Student: The target is archaeal ribonuclease P protein component 2: MKILPSSRQKKRYVTFQIMGNHTFSLPDVQEEVEKALLLFFGQWGLAQSSPLFLKEKFSAKNQKFIIKVNHKYVDELKAALTLIKKIKNQPVIIRSLITSGVLKKASSLLEK
The starting design is a 63-residue minibinder: SMSEAERLARLAVQAAVDFATGEGDDDPDEEPPPPPEVRLRMLLMILRSHFRFLREEAKEEQQ
What is the site like?

Tutor: It spans a target helix bearing Asp75, Ala79 and Leu83, and strands bearing Arg12, Met19 and Ile93 through Ser100. The binder has two helices joined by a long loop. Every structure and outcome here comes from computation, not measurement. Each variant is compared with the parent sequence, meaning the best design so far.

Student: Do L11V and D18K together push predicted affinity up or down?

Tutor: Down. They shorten a hydrophobic side chain and reverse a charge in the binder's first helix. Neither the start nor this variant can be placed reliably on the target, so contacts offer no explanation.

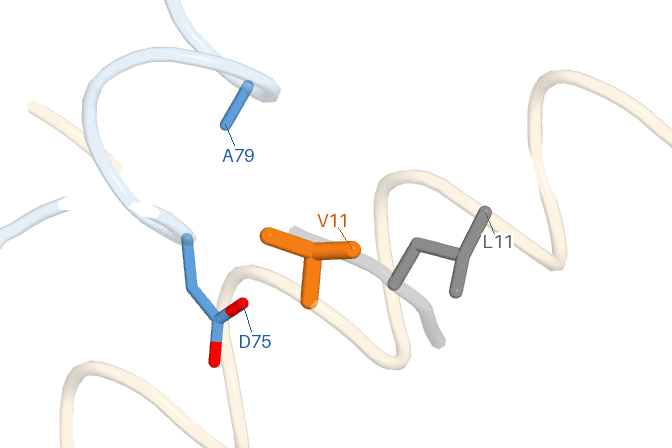
L11V near target Asp75 and Ala79, with the old side chain gray, the new one orange and target residues blue. These views use one predicted model apiece and draw its polar contacts as dashes; the text follows the consensus of the predictions, so the two can differ.

Student: Does D25N help or hurt in the predictions?

Tutor: It hurts. The loop loses a negative charge while the side chain keeps roughly its shape, but the binding arrangement is too uncertain to say why that matters.

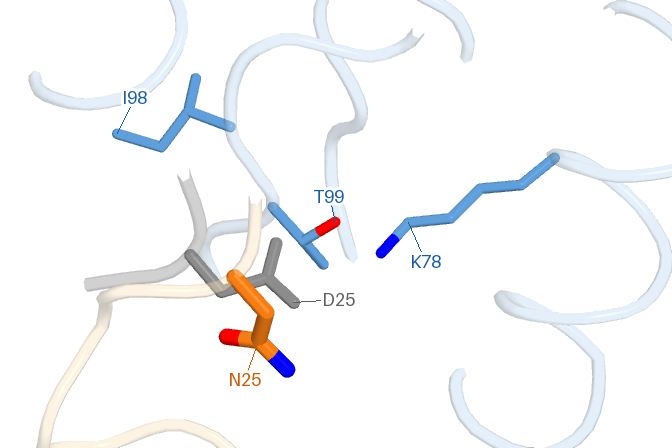
D25N with target Lys78, Ile98 and Thr99.

Student: With L11A and D25E, would you expect a stronger or weaker binder?

Tutor: Weaker, by prediction. One trims a helix side chain and the other lengthens a loop acid. Again there is no dependable complex to interpret, and the start remains the parent sequence.

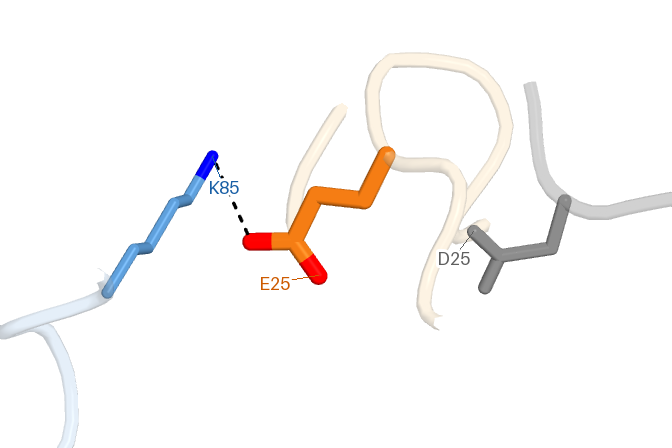
D25E with target Lys85.

Student: What's the computed binding outcome of E23G?

Tutor: A large improvement, and this becomes the parent sequence. The binder now takes a defined position, with its loop residue Gly23 grazing target Lys78, Leu97, Ile98 and Thr99. Glycine has no side chain and permits unusual backbone angles, which plausibly lets the loop lie along the target strand where glutamate would not fit.

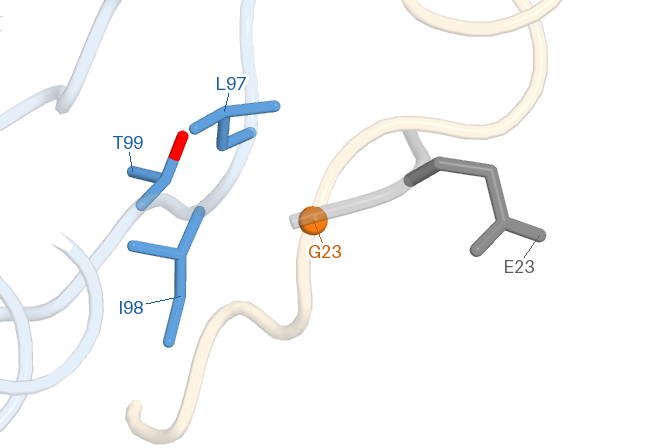
E23G with target Leu97, Ile98 and Thr99.

Student: I'd welcome your opinion on whether D18T with H50I moves affinity up or down.

Tutor: Far down, in the prediction. In the parent sequence, Asp18 forms a salt bridge with target Arg95, while His50 hydrogen-bonds to the backbone of target Thr82 and rests against Lys85. Threonine lacks the charge, isoleucine's side chain cannot hydrogen-bond, and the variant has no reliable placement. Either loss could be responsible.

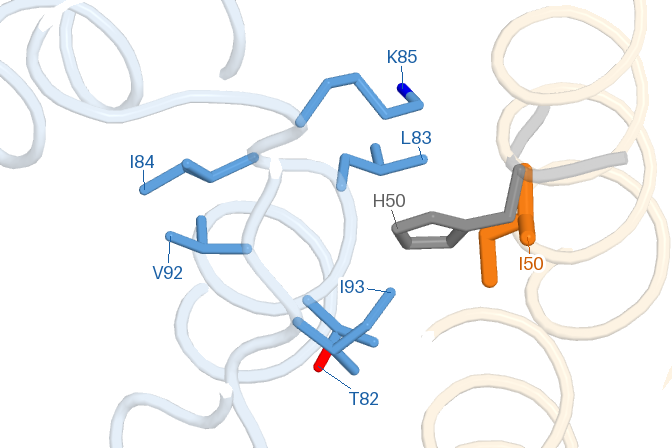
H50I with target Thr82 through Lys85, Val92 and Ile93.

Student: Is E4L expected to help or hurt?

Tutor: It hurts badly. Binder Glu4, early in the first helix, hydrogen-bonds to target Asn21. Leucine cannot, and the whole docking becomes uncertain, suggesting that this polar contact helps hold the helix in place.

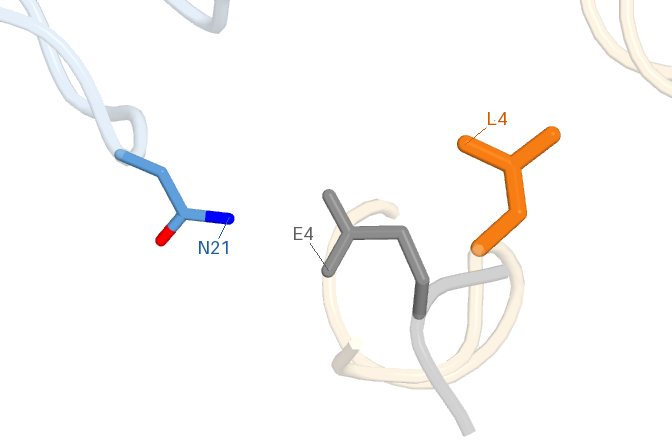
E4L with target Asn21.

Student: If P33S and E57L were made, would you call the result stronger or weaker?

Tutor: Stronger, as modelled, and both are carried forward. Binder Pro33 has no steady contact, whereas serine brushes target Asp75. In the second helix, Leu57 gives up glutamate's salt bridge to target Lys86 without finding a steady partner. Elsewhere, binder Gln14 and Phe53 gain packing on target Arg95 and Pro91 respectively, while binder Phe19 leaves target Asp75. The benefit may be a resettling of the interface, and neither substitution can claim it alone.

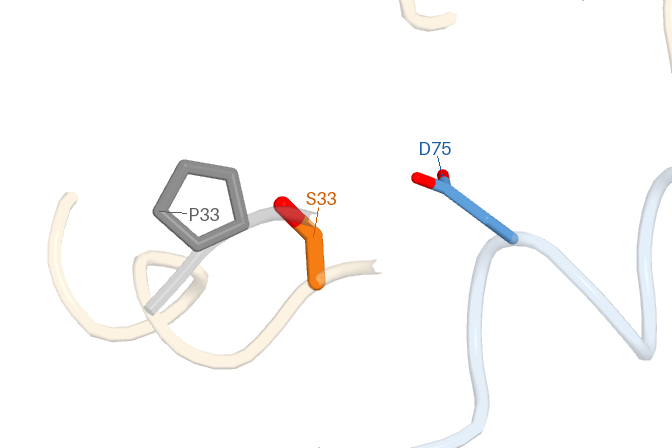
P33S with target Asp75.

Student: What does P34A do to predicted binding?

Tutor: It improves it, and joins the parent sequence. Pro34 lies against target Asp75 and Glu76. Alanine keeps the Asp75 contact and adds a backbone hydrogen bond to it, probably through the amide hydrogen that proline lacks. Binder Gly24 and Asp26 also gain backbone bonds to target Thr99, and Asp26 gains a salt bridge to target Arg12 as binder Asp27 loses touch with that arginine.

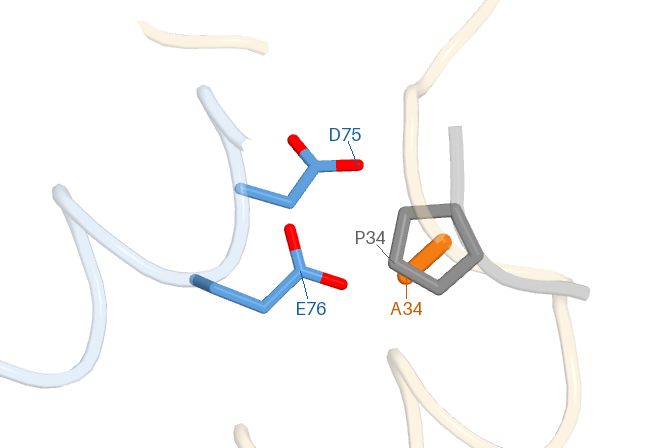
P34A with target Asp75 and Glu76.

Student: Does I46R send computed affinity up or down?

Tutor: Sharply down. Ile46, in the binder's second helix, nestles against target Ala79, Thr82 and Leu83. Arginine would bring a long, charged side chain onto this largely nonpolar patch, which likely explains why no convincing complex emerges.

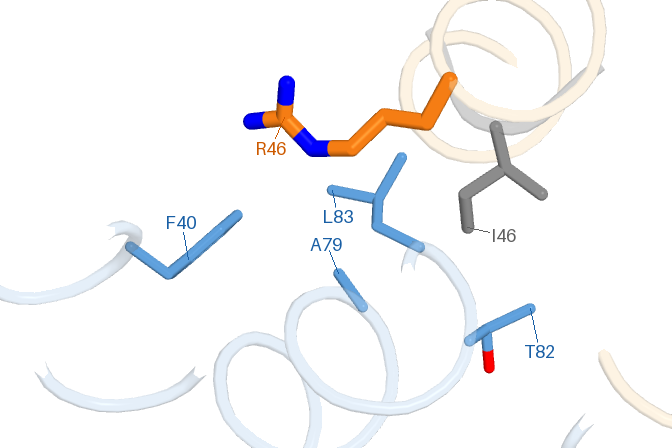
I46R with target Phe40, Ala79, Thr82 and Leu83.

Student: Do L11V and E30N help or hurt?

Tutor: Neither, in the model, so the parent sequence stays. Valine reaches target Met19 and Ile93 as leucine does. Asn30 trades glutamate's salt bridge with target Lys10 and hydrogen bond with His71 for contact with Thr99. The binder's glycines at 22 to 24 lose their backbone bonds, but new contacts, including a salt bridge from binder Asp25 to target Lys105, may compensate.

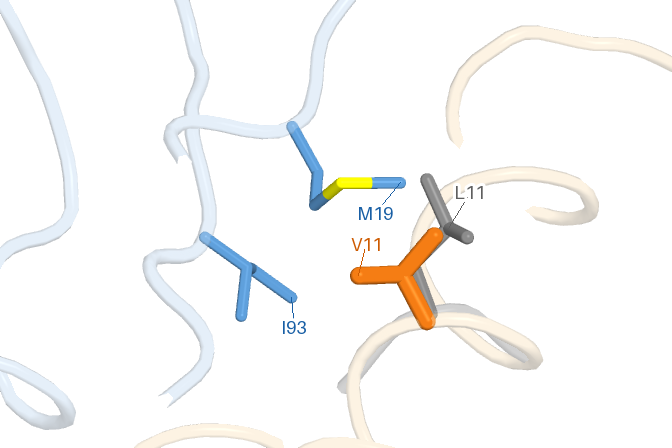
L11V with target Met19 and Ile93.

Student: Would R39N make a stronger or weaker binder?

Tutor: A weaker one, by prediction. Binder Arg39 leans on target Asp75. Asparagine hydrogen-bonds to that residue instead, while the binder's loop loses its backbone bonds to target Thr99 and a salt bridge to Arg12. Arginine's reach and positive charge may suit this acidic spot better.

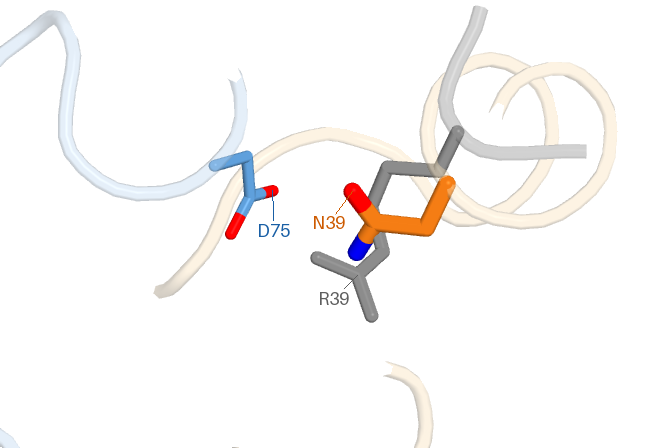
R39N with target Asp75.

Student: What's the modelled outcome of F19E with M42N?

Tutor: A large reduction in binding. Binder Phe19 covers target Lys78 and Ala79, and binder Met42 covers target Asp75, Glu76 and Ala79. With both made polar, the binder finds no settled position. Nonpolar cover around Ala79 probably matters, though the two effects cannot be separated.

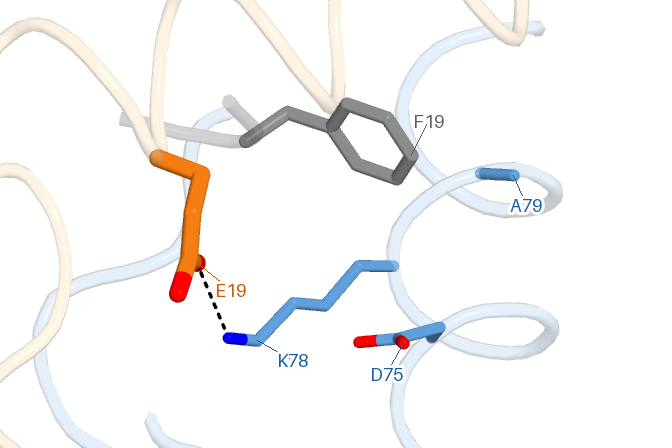
F19E with target Asp75, Lys78 and Ala79.

Student: Which way does R39Y push predicted affinity?

Tutor: Far down. Tyrosine still touches target Asp75, but binder Asp26 loses its salt bridge to target Arg12, and binder Ser33 its hydrogen bond to target Val74. Like asparagine, tyrosine is uncharged, supporting the inference that this position needs positive charge as well as contact.

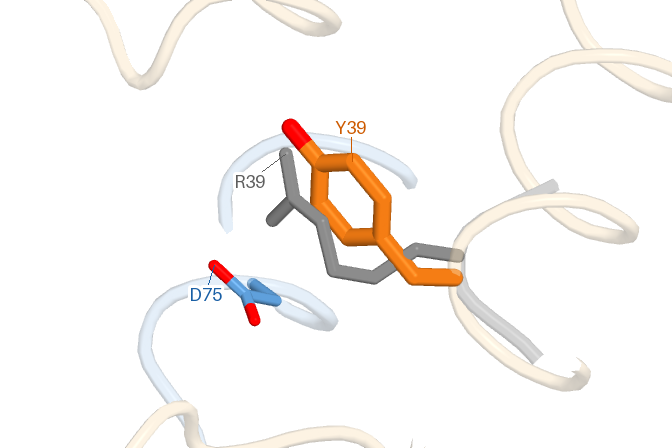
R39Y with target Asp75.

Student: Does M42F help or hurt?

Tutor: Neither, as computed, and it is not kept. Phenylalanine retains methionine's contacts with target Glu76 and Ala79 and exchanges Asp75 for Phe40, so a ring seems to fit. In the binder's loop, Glu30 replaces Asp25 and Asp26 in pairing with target Arg12, and binder Gly24 loses its backbone bond.

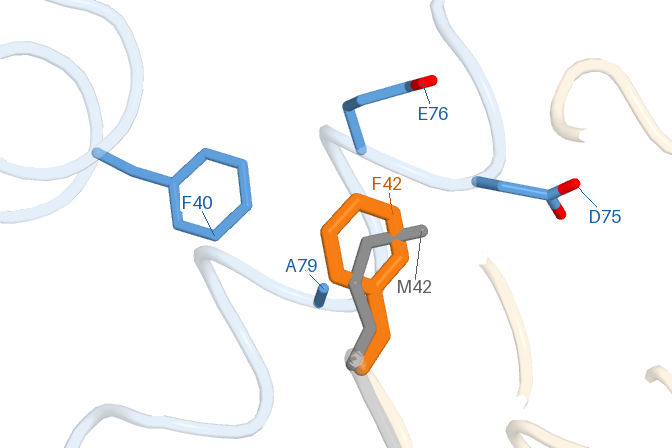
M42F with target Phe40, Asp75, Glu76 and Ala79.

Student: With L11R and D18G, is the binder stronger or weaker?

Tutor: Weaker, the predictions say. Arg11 still lies on target Met19 and Ile93, presumably through its hydrocarbon stem, while Gly18 forfeits the salt bridge to target Arg95. That loss, glycine's poor fit in helices, or a charge beside nonpolar residues could each contribute.

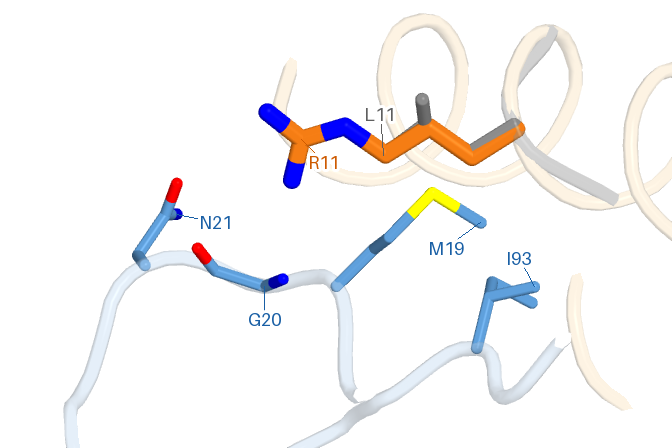
L11R with target Met19, Gly20, Asn21 and Ile93.

Student: What's the binding outcome of I46L?

Tutor: A large predicted reduction. Leucine meets the same target residues, Ala79, Thr82 and Leu83. Binder Gly24 loses its backbone bond to target Thr99, but that also happens harmlessly with M42F, so the contacts don't explain the drop. Perhaps isoleucine's branching fits this surface more closely.

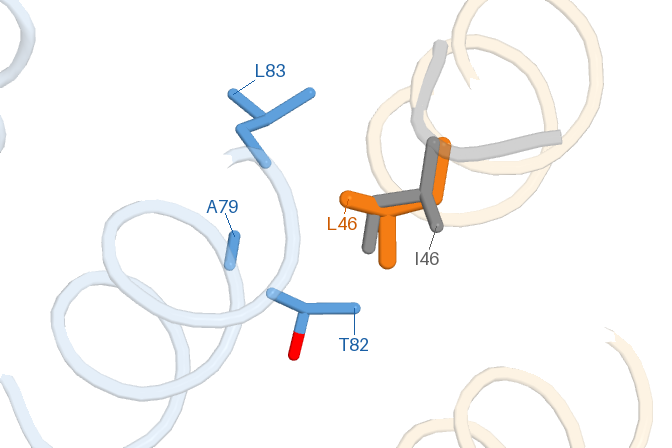
I46L with target Ala79, Thr82 and Leu83.

Student: Do D25E and M42L move expected affinity up or down?

Tutor: Neither direction, it seems, so the parent sequence stands. Leu42 keeps methionine's partners and adds target Phe40. Glu25 leaves target Arg12 and Thr99 for Ile98 and Leu109. The loop glycines lose their backbone bonds, possibly offset by new hydrogen bonds from binder Asp26 and Asp27 to target Thr99 and Ser100.

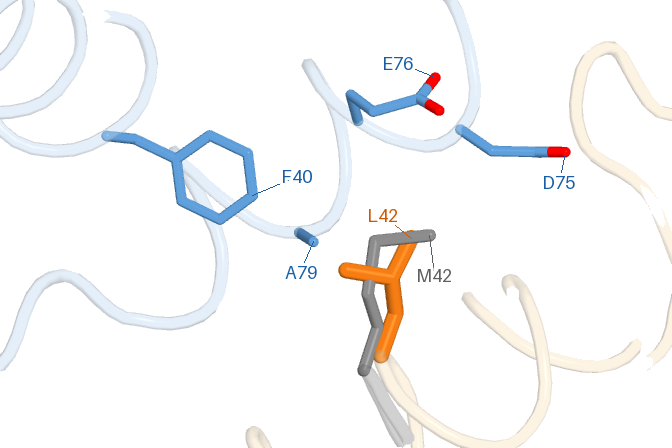
M42L with target Phe40, Asp75, Glu76 and Ala79.

Student: Which design ranks highest overall?

Tutor: The one carrying E23G, P33S, P34A and E57L, which has a confidently modelled interface and is predicted to bind far better than the start: SMSEAERLARLAVQAAVDFATGGGDDDPDEEPSAPPEVRLRMLLMILRSHFRFLRELAKEEQQ

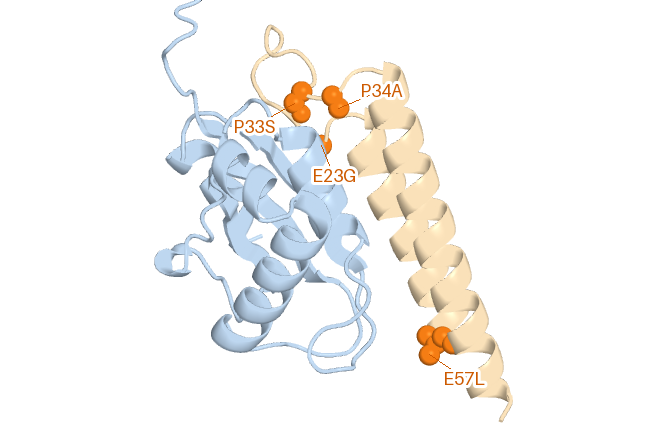
The final complex, with the target pale blue, the binder pale orange and the substituted side chains as orange spheres.

Student: What does this target want from a binder?

Tutor: The predictions favor nonpolar cover for the target helix around Ala79, supplied by binder Phe19, Ile46 and position 42. Methionine, phenylalanine and apparently leucine all serve at 42, whereas even leucine is costly at 46.

Around that core, they favor polar partners: binder Glu4 for target Asn21, and binder Arg39 for target Asp75. Binder Asp18 and His50, facing target Arg95 and Thr82, also look worth keeping, although neither is changed alone.

In the binder's loop, they favor glycine at 23 beside the target strand, alanine at 34 with its backbone free to bond to target Asp75, and serine at 33, judged only together with Leu57. Loop acids pair with the target's basic residues, though the exact pairings seem interchangeable. Avoid glutamate at 23, proline at 34, leucine at 4, loss of the positive charge at 39, and polar side chains in the nonpolar core.